Interviewer: The target is a Dabb family protein from Streptomyces: MIQHIVLLKLRPPYSPDEPPLQELERDTNRLQDAIPAIKEMRFGRNVTQRADAHDYALVALFSDEDALASYLDHPAHREVSARWAAVSDRAVADLYEAQSPHEEE

The starting nanobody, numbered sequentially along its chain, is: QVQLVESGGGVVQAGGSLRLSCAASGSGFIIIEMAWYRQAPGNVRRLVAAIVPWLGRPNYEDSVRGRFTISRDNAENTVSLQMNSLKPEDTAIYYCNVEVFDLSTDEVHESWGQGTQVTVSS

Predicted complex (target, then binder):
């Protein structure tokens, strides 16, 4: 299993409360409906105000590296990523995850 | 690759108007930002106005706010700069700038036009 982690930081002057950014948030959340390779996904706004905090986090789970690559190359993901690239800086980490003992198959 | 074609520069009297246009063409990318920059003699190139297509709200340099209007034709990948109430201080070479999301590399790249001269005489 691979856990895919993305942090997004809005560049000035963009704000999470602008309607076009709220639409982008909704479209980002809908990726799990459009992309079969996603096993689990959570996307949300940061809730703390720290100097080193980002504005959003995405955490998604994939079965293997091929599933992750299929997600990254998917047209829906590319479109959403292009919109984020216009307004934000991102950081990415990918972690190997062992299967949970309570795994829901 | 992105190809840019600029037009609309020239010489105008103070208080006059000009409209700059820039058409982007090519394939393998998504346009994520379109902008106009200018460079006066002896100065660095500076942002004048920018638009992110899906946001719809442009950003302007303070000195041009209320006088200049940036707009985009979404169907034609064309950005325009309507310049009203022109001043001698607006004299510069104006450059079209486009940022693209490259679909093959997932990287952001910039492309620049050749520049068009705007001269405002007093």
């Amino acid at each position: 299993m691979i856990q895919h982690i993305v942090l997004l930081k809005l560049r000035p002057p963009y704000s999470p409360d602008e309607p076009p950014l709220q639409e982008l948030e909704r479209d980002t959340n809908r990726l799990q409906d459009a992309i079969p390779a996603i096993k689990e996904m959570r996307f949300g706004r940061n809730v703390t105000q720290r100097a080193d905090a980002h504005d959003y986090a995405l955490v998604a789970l994939f079965s293997d590296e091929d599933a992750l690559a299929s997600y990254l190359d998917h047209p829906a993901h590319r479109e959403v990523s292009a919109r984020w690239a216009a307004v934000s800086d991102r950081a990415v980490a990918d972690l190997y995850e062992a299967q949970s003992p309570h795994e829901e198959e | 690759q992105v190809q840019l074609v600029e037009s609309g520069g020239g010489v105008v009297q103070a208080g006059g108007s000009l409209r700059l246009s820039c058409a982007a063409s090519g394939s393998g990318f998504i346009i994520i930002e379109m902008a106009w920059y200018r460079q006066a003699p002896g100065n660095v190139r500076r942002l004048v106005a920018a638009i992110v297509p899906w946001l719809g709200r442009p950003n302007y340099e303070d000195s041009v706010r209320g006088r200049f209007t940036i707009s985009r034709d979404n169907a034609e990948n064309t950005v325009s700069l309507q310049m009203n109430s022109l001043k001698p201080e607006d004299t510069a070479i104006y450059y079209c700038n486009v940022e693209v999301f490259d679909l093959s590399t997932d990287e952001v790249h910039e492309s620049w036009g050749q520049g068009t001269q705007v001269t405002v005489s007093s």

Designer: The structures and binding effects here are all model predictions, and experiments might show something different.

Interviewer: The first design changes the binder's isoleucine 32 to proline. This CDR1 residue rests against the target's helical Ala82, Ala85 and Ala86. What happens?

Designer: It is predicted to bind much worse, with no reliable placement on the target. Proline probably covers those small alanines poorly, and it may bend the loop.

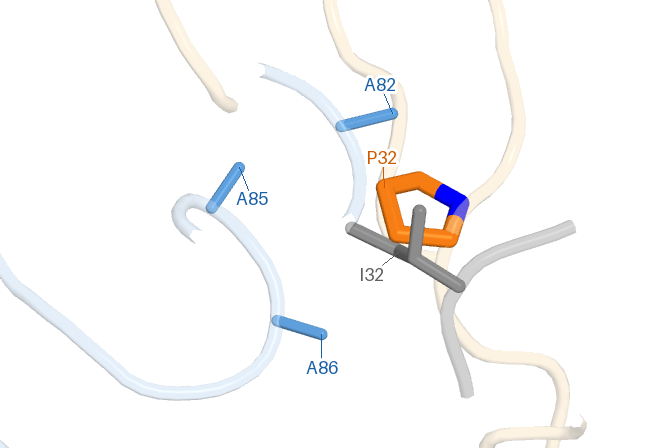
Isoleucine 32 to proline near the target's Ala82, Ala85 and Ala86, with the old side chain gray, the new one orange and target residues blue. The close-ups each come from a single predicted structure, whose polar contacts are dashed; the discussion ignores those that don't recur across predictions.

Interviewer: What about valine 52 to aspartate in CDR2, with phenylalanine 101 to valine in CDR3? They touch the target's Ala86 and Ala82, respectively.

Designer: This is expected to be a far weaker binder, and its position is uncertain. Charge against an alanine could be costly, as could losing the ring, but the effects can't be separated.

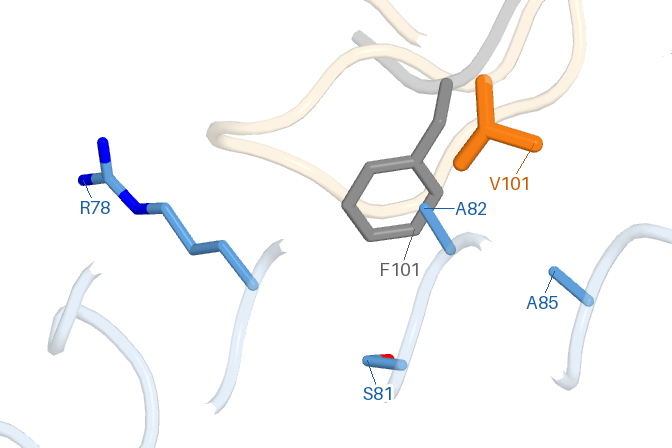
Phenylalanine 101 to valine, with the target's Arg78, Ser81, Ala82 and Ala85.

Interviewer: Next come tryptophan 54 to tyrosine and phenylalanine 101 to tyrosine. What does that tryptophan touch?

Designer: From CDR2 it reaches the target's Pro20, Leu21, Leu24, Arg83, Ala86 and Val87, while Phe101 meets Ala82. The pair is predicted to weaken binding greatly, leaving no dependable arrangement. Tyrosine may underfill tryptophan's space, or either new hydroxyl may suit the nonpolar surroundings poorly.

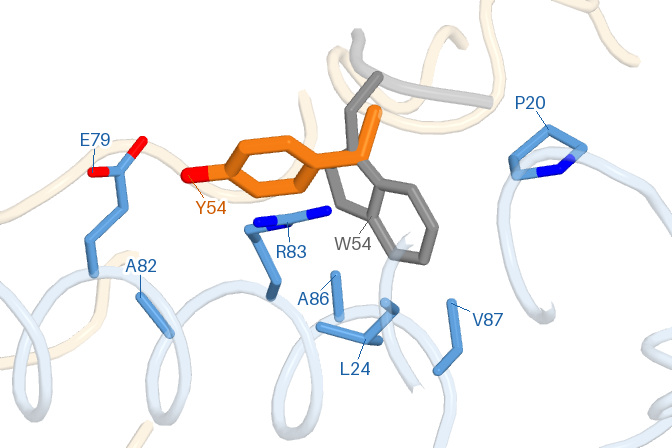
Tryptophan 54 to tyrosine, with target residues including Pro20, Leu24, Arg83 and Val87.

Interviewer: And glutamate 33 to isoleucine, at a CDR1 position with no lasting target contact?

Designer: That is predicted to bind better, and becomes the best design so far. Ile33 touches the target's Ala86, plausibly a better match for a hydrocarbon side chain than for a charged one.

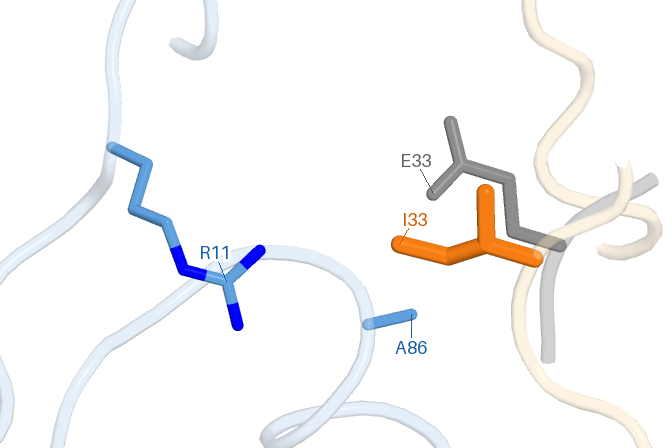
Glutamate 33 to isoleucine, with the target's Arg11 and Ala86.

Interviewer: Building on that, take valine 52 to glycine, tryptophan 54 to glutamate and leucine 55 to methionine. Val52 meets the target's Ala86, Trp54 its patch around Leu24, and Leu55 its Tyr14 and Pro20.

Designer: Predicted binding is much worse, and no convincing complex emerges. Replacing a broad ring with a charge on a greasy patch is a likely cause, though the other mutations may contribute.

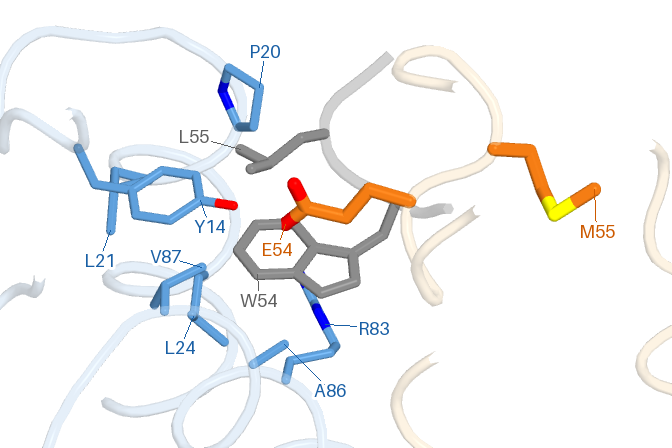
Tryptophan 54 to glutamate and leucine 55 to methionine, with target residues including Tyr14, Pro20 and Leu24.

Interviewer: How about aspartate 106 to glutamine in CDR3?

Designer: Asp106 makes a backbone hydrogen bond to Arg90, on a target strand. The mutation is predicted to strengthen binding, so it is kept. Gln106 preserves that bond and adds one to the backbone of the target's Leu72. Being neutral may also help, since the aspartate sits near the target's negative Asp73 in the starting design.

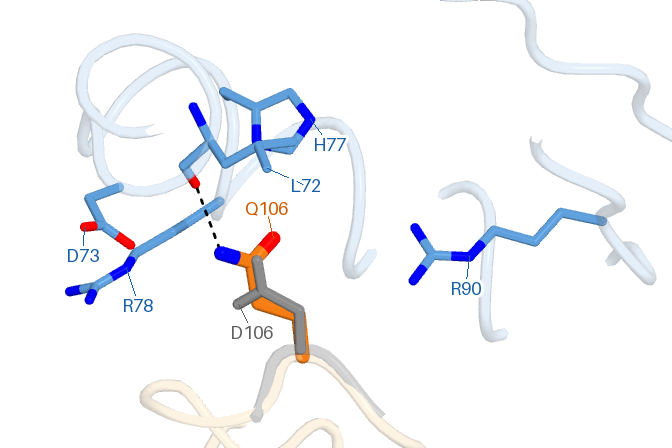
Aspartate 106 to glutamine, with target residues including Leu72, Asp73 and Arg90.

Interviewer: Now isoleucine 32 to leucine, tryptophan 54 to phenylalanine and leucine 103 to glutamate. The first two cover the target's alanines and its Leu24 patch. Leu103, in CDR3, lies against the target's Arg78 and makes a backbone hydrogen bond to it.

Designer: We expect a much weaker binder, and its placement is unresolved. Glutamate could in principle pair with arginine, but any benefit is hidden. The smaller ring or reshaped side chain at 32 may spoil the fit.

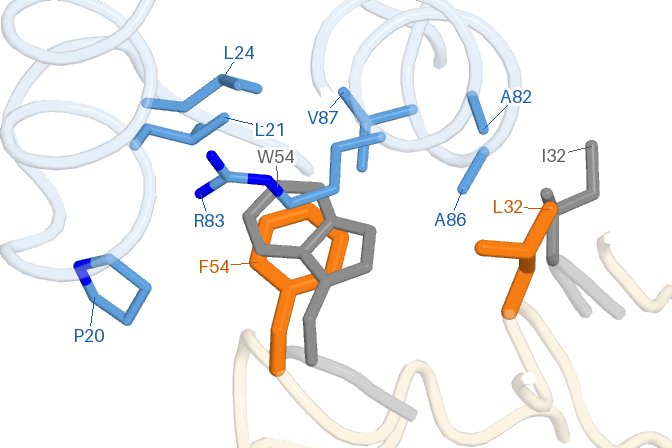
Tryptophan 54 to phenylalanine and isoleucine 32 to leucine, with target residues including Leu24, Ala82 and Ala86.

Interviewer: What of leucine 55 to isoleucine, leucine 103 to phenylalanine and histidine 109 to lysine? The leucines meet the target's Tyr14, Pro20 and Arg78, while His109 in CDR3 has no regular partner.

Designer: Together they are predicted to bind better than the best design so far, and all carry forward. Ile55 stays against Tyr14, Phe103 meets Arg78 without the hydrogen bond, and Lys109 remains unengaged. Contacts from residue 55 to Pro20 and from Phe101 to Ala85 fade. An aromatic face against arginine might help, but these contacts don't clearly explain the gain.

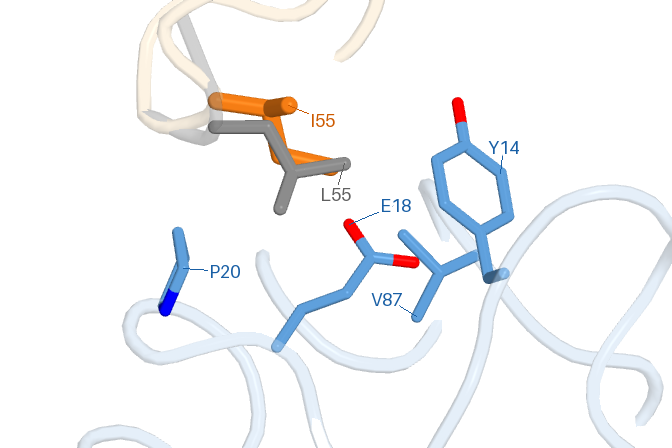
Leucine 55 to isoleucine, with the target's Tyr14, Glu18, Pro20 and Val87.

Interviewer: Then there's proline 58 to threonine, in CDR2 but making no consistent target contact.

Designer: Binding is predicted to strengthen, and Thr58 stays. It finds no partner itself, but the binder's Arg57 now meets Tyr14, and Trp54 hydrogen-bonds to the backbone of the target's Arg83 while losing Leu21 and Ala86. Removing proline's constraint may let the loop settle differently.

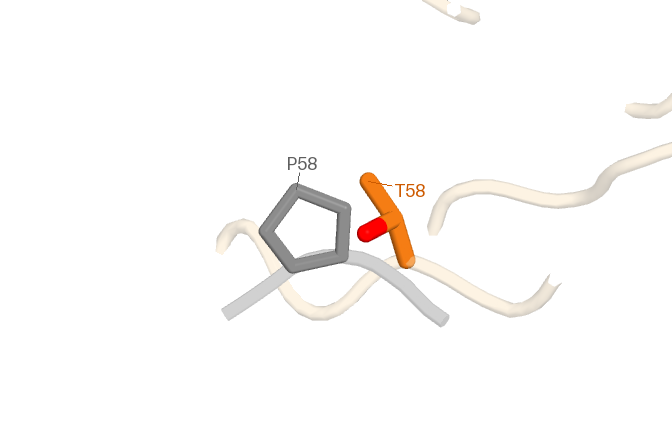
Proline 58 to threonine, with no target residue near enough to draw.

Interviewer: What follows from isoleucine 55 to proline, arginine 57 to lysine and glutamate 107 to tryptophan?

Designer: Beforehand, Ile55 touches the target's Tyr14 and Pro20, Arg57 meets Tyr14 and forms a salt bridge with Glu18, and Glu107 in CDR3 is unpaired. The design is predicted to bind worse. Pro55 additionally reaches Val87, and Trp107 meets Ala85 and Arg90, but the salt bridge and Trp54's hydrogen bond disappear. Those losses may outweigh the added contact.

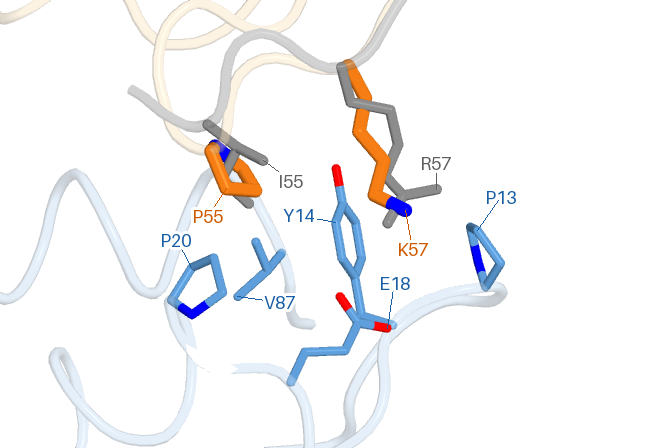
Isoleucine 55 to proline and arginine 57 to lysine, with target residues including Tyr14, Glu18 and Pro20.

Interviewer: Consider isoleucine 33 to serine with glutamine 106 to alanine. Ile33 now only grazes the target's Arg11 and Ala86, while Gln106 engages Leu72 and Arg90.

Designer: That is expected to be a weaker binder. Ser33 makes no lasting contact, and Ala106 keeps only the backbone bond to Arg90. Losing the hold on Leu72 probably matters, though both mutations remove earlier gains.

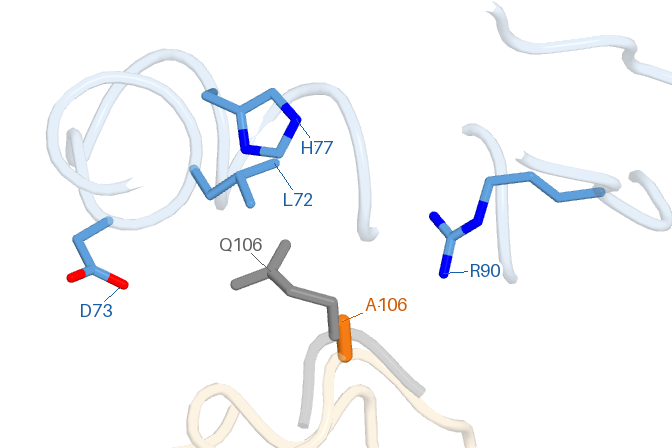
Glutamine 106 to alanine, with the target's Leu72, Asp73, His77 and Arg90.

Interviewer: Suppose we combine isoleucine 55 to leucine, phenylalanine 103 to leucine and glutamine 106 to aspartate. The current residues meet the target's Tyr14 and Pro20, Arg78, and Leu72 and Arg90, respectively.

Designer: Restoring those starting residues is predicted to weaken binding. Leu55 keeps the same partners and Leu103 regains its backbone bond, but Asp106 loses Leu72. That fits the earlier result at 106 without proving it the sole cause.

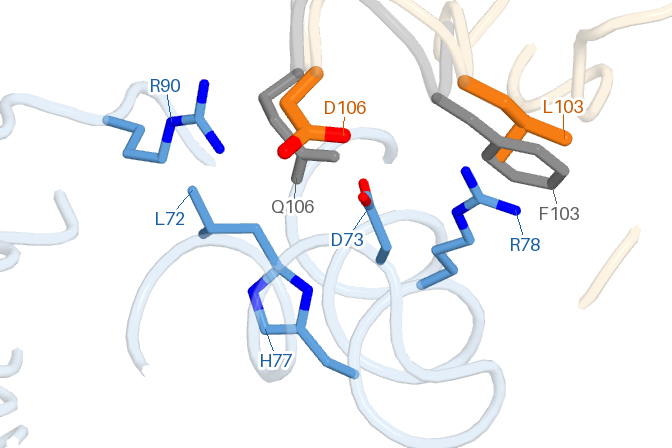
Glutamine 106 to aspartate and phenylalanine 103 to leucine, with target residues including Leu72, Arg78 and Arg90.

Interviewer: And isoleucine 30 to glutamine, where CDR1 touches the target's Ala82?

Designer: It is predicted to bind about equally well, so Ile30 remains. Glutamine also reaches Ala82, suggesting that this contact tolerates a polar tip.

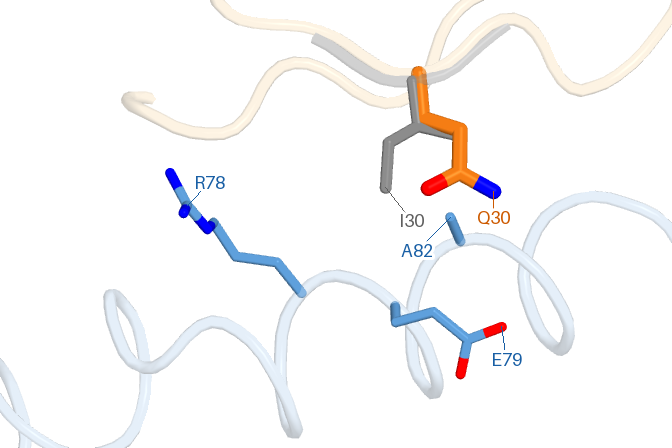
Isoleucine 30 to glutamine, with the target's Arg78, Glu79 and Ala82.

Interviewer: How do proline 53 to valine in CDR2 and glutamate 107 to leucine fare? Neither original residue has a stable target contact.

Designer: The result is expected to be a stronger binder, and is now the best design so far. Val53 remains unengaged and Leu107 just brushes the target's Arg90. The contacts explain little, though loop shape might contribute.

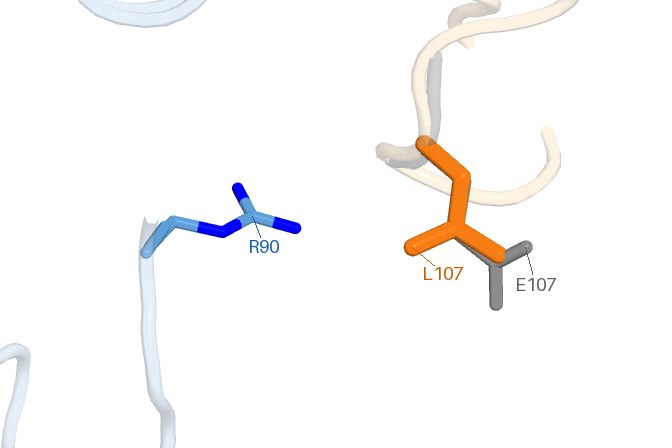
Glutamate 107 to leucine, with the target's Arg90.

Interviewer: What about phenylalanine 103 to lysine, where the ring lies against the target's Arg78?

Designer: Predicted binding is far worse. Lys103 still touches Arg78 and even recovers the backbone hydrogen bond, but placing positive charges together probably costs much more.

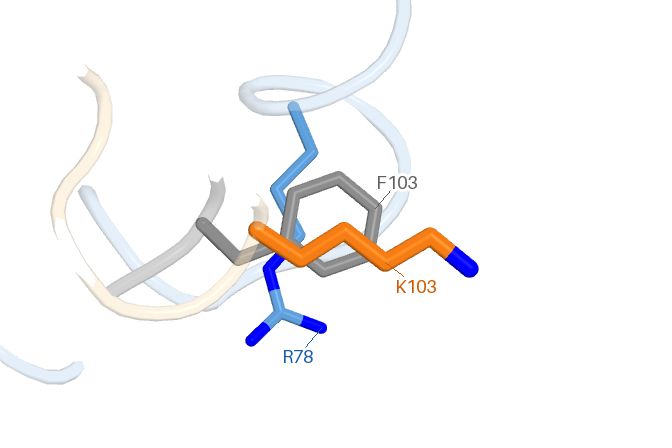
Phenylalanine 103 to lysine, with the target's Arg78.

Interviewer: Take isoleucine 55 to threonine with valine 108 to phenylalanine. Ile55 meets the target's Tyr14 and Pro20, and Val108 in CDR3 skims Ala85.

Designer: The pair is predicted to bind much worse, with no trustworthy binding position. Threonine may be too small and polar for those rings, or phenylalanine may crowd the helix.

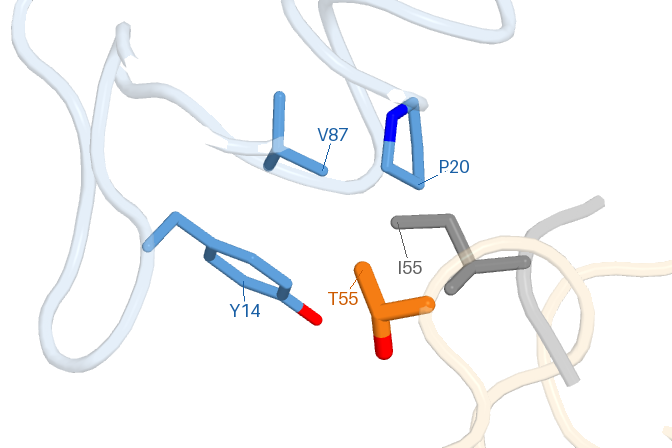
Isoleucine 55 to threonine, with the target's Tyr14, Pro20 and Val87.

Interviewer: Which design is best overall?

Designer: The one that adds Val53 and Leu107 to the retained Ile33, Ile55, Thr58, Phe103, Gln106 and Lys109. It has a confidently modelled interface and is predicted to bind far better than the start.

Its sequence is: QVQLVESGGGVVQAGGSLRLSCAASGSGFIIIIMAWYRQAPGNVRRLVAAIVVWIGRTNYEDSVRGRFTISRDNAENTVSLQMNSLKPEDTAIYYCNVEVFDFSTQLVKESWGQGTQVTVSS

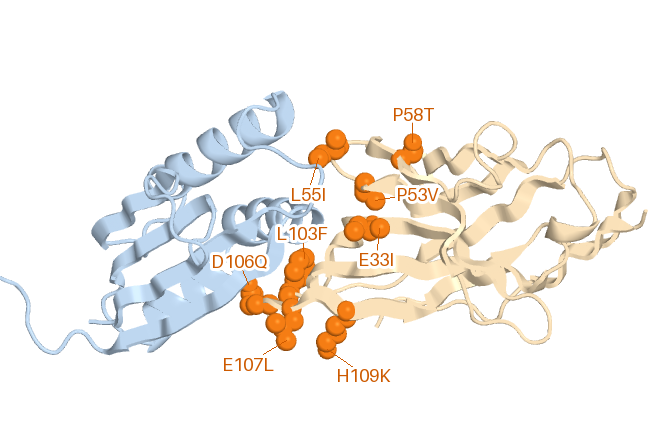
The final complex, with the target pale blue, the binder pale orange and side chains that differ from the start as orange spheres.

Interviewer: So what does this target want from a binder?

Designer: The predictions favor nonpolar coverage of its helices, with binder Ile32 over Ala82, Ala85 and Ala86, Phe101 against Ser81 and Ala82, and Trp54 across Pro20, Leu24, Arg83 and Val87. Binder position 55 seems to need a nonpolar side chain against Tyr14 and Pro20, and 103 an uncharged one such as phenylalanine against Arg78. Specific polar contacts complete the fit, with binder Arg57 pairing with Glu18 and Gln106 bonding to Leu72 and Arg90. Isoleucine at 33 and threonine at 58 also help, while position 30 accepts glutamine.

The predictions argue against proline at 32, positive charge at 103 and aspartate at 106. Every design replacing Trp54 or Phe101 also fares much worse, though always alongside other mutations, so both are best left in place.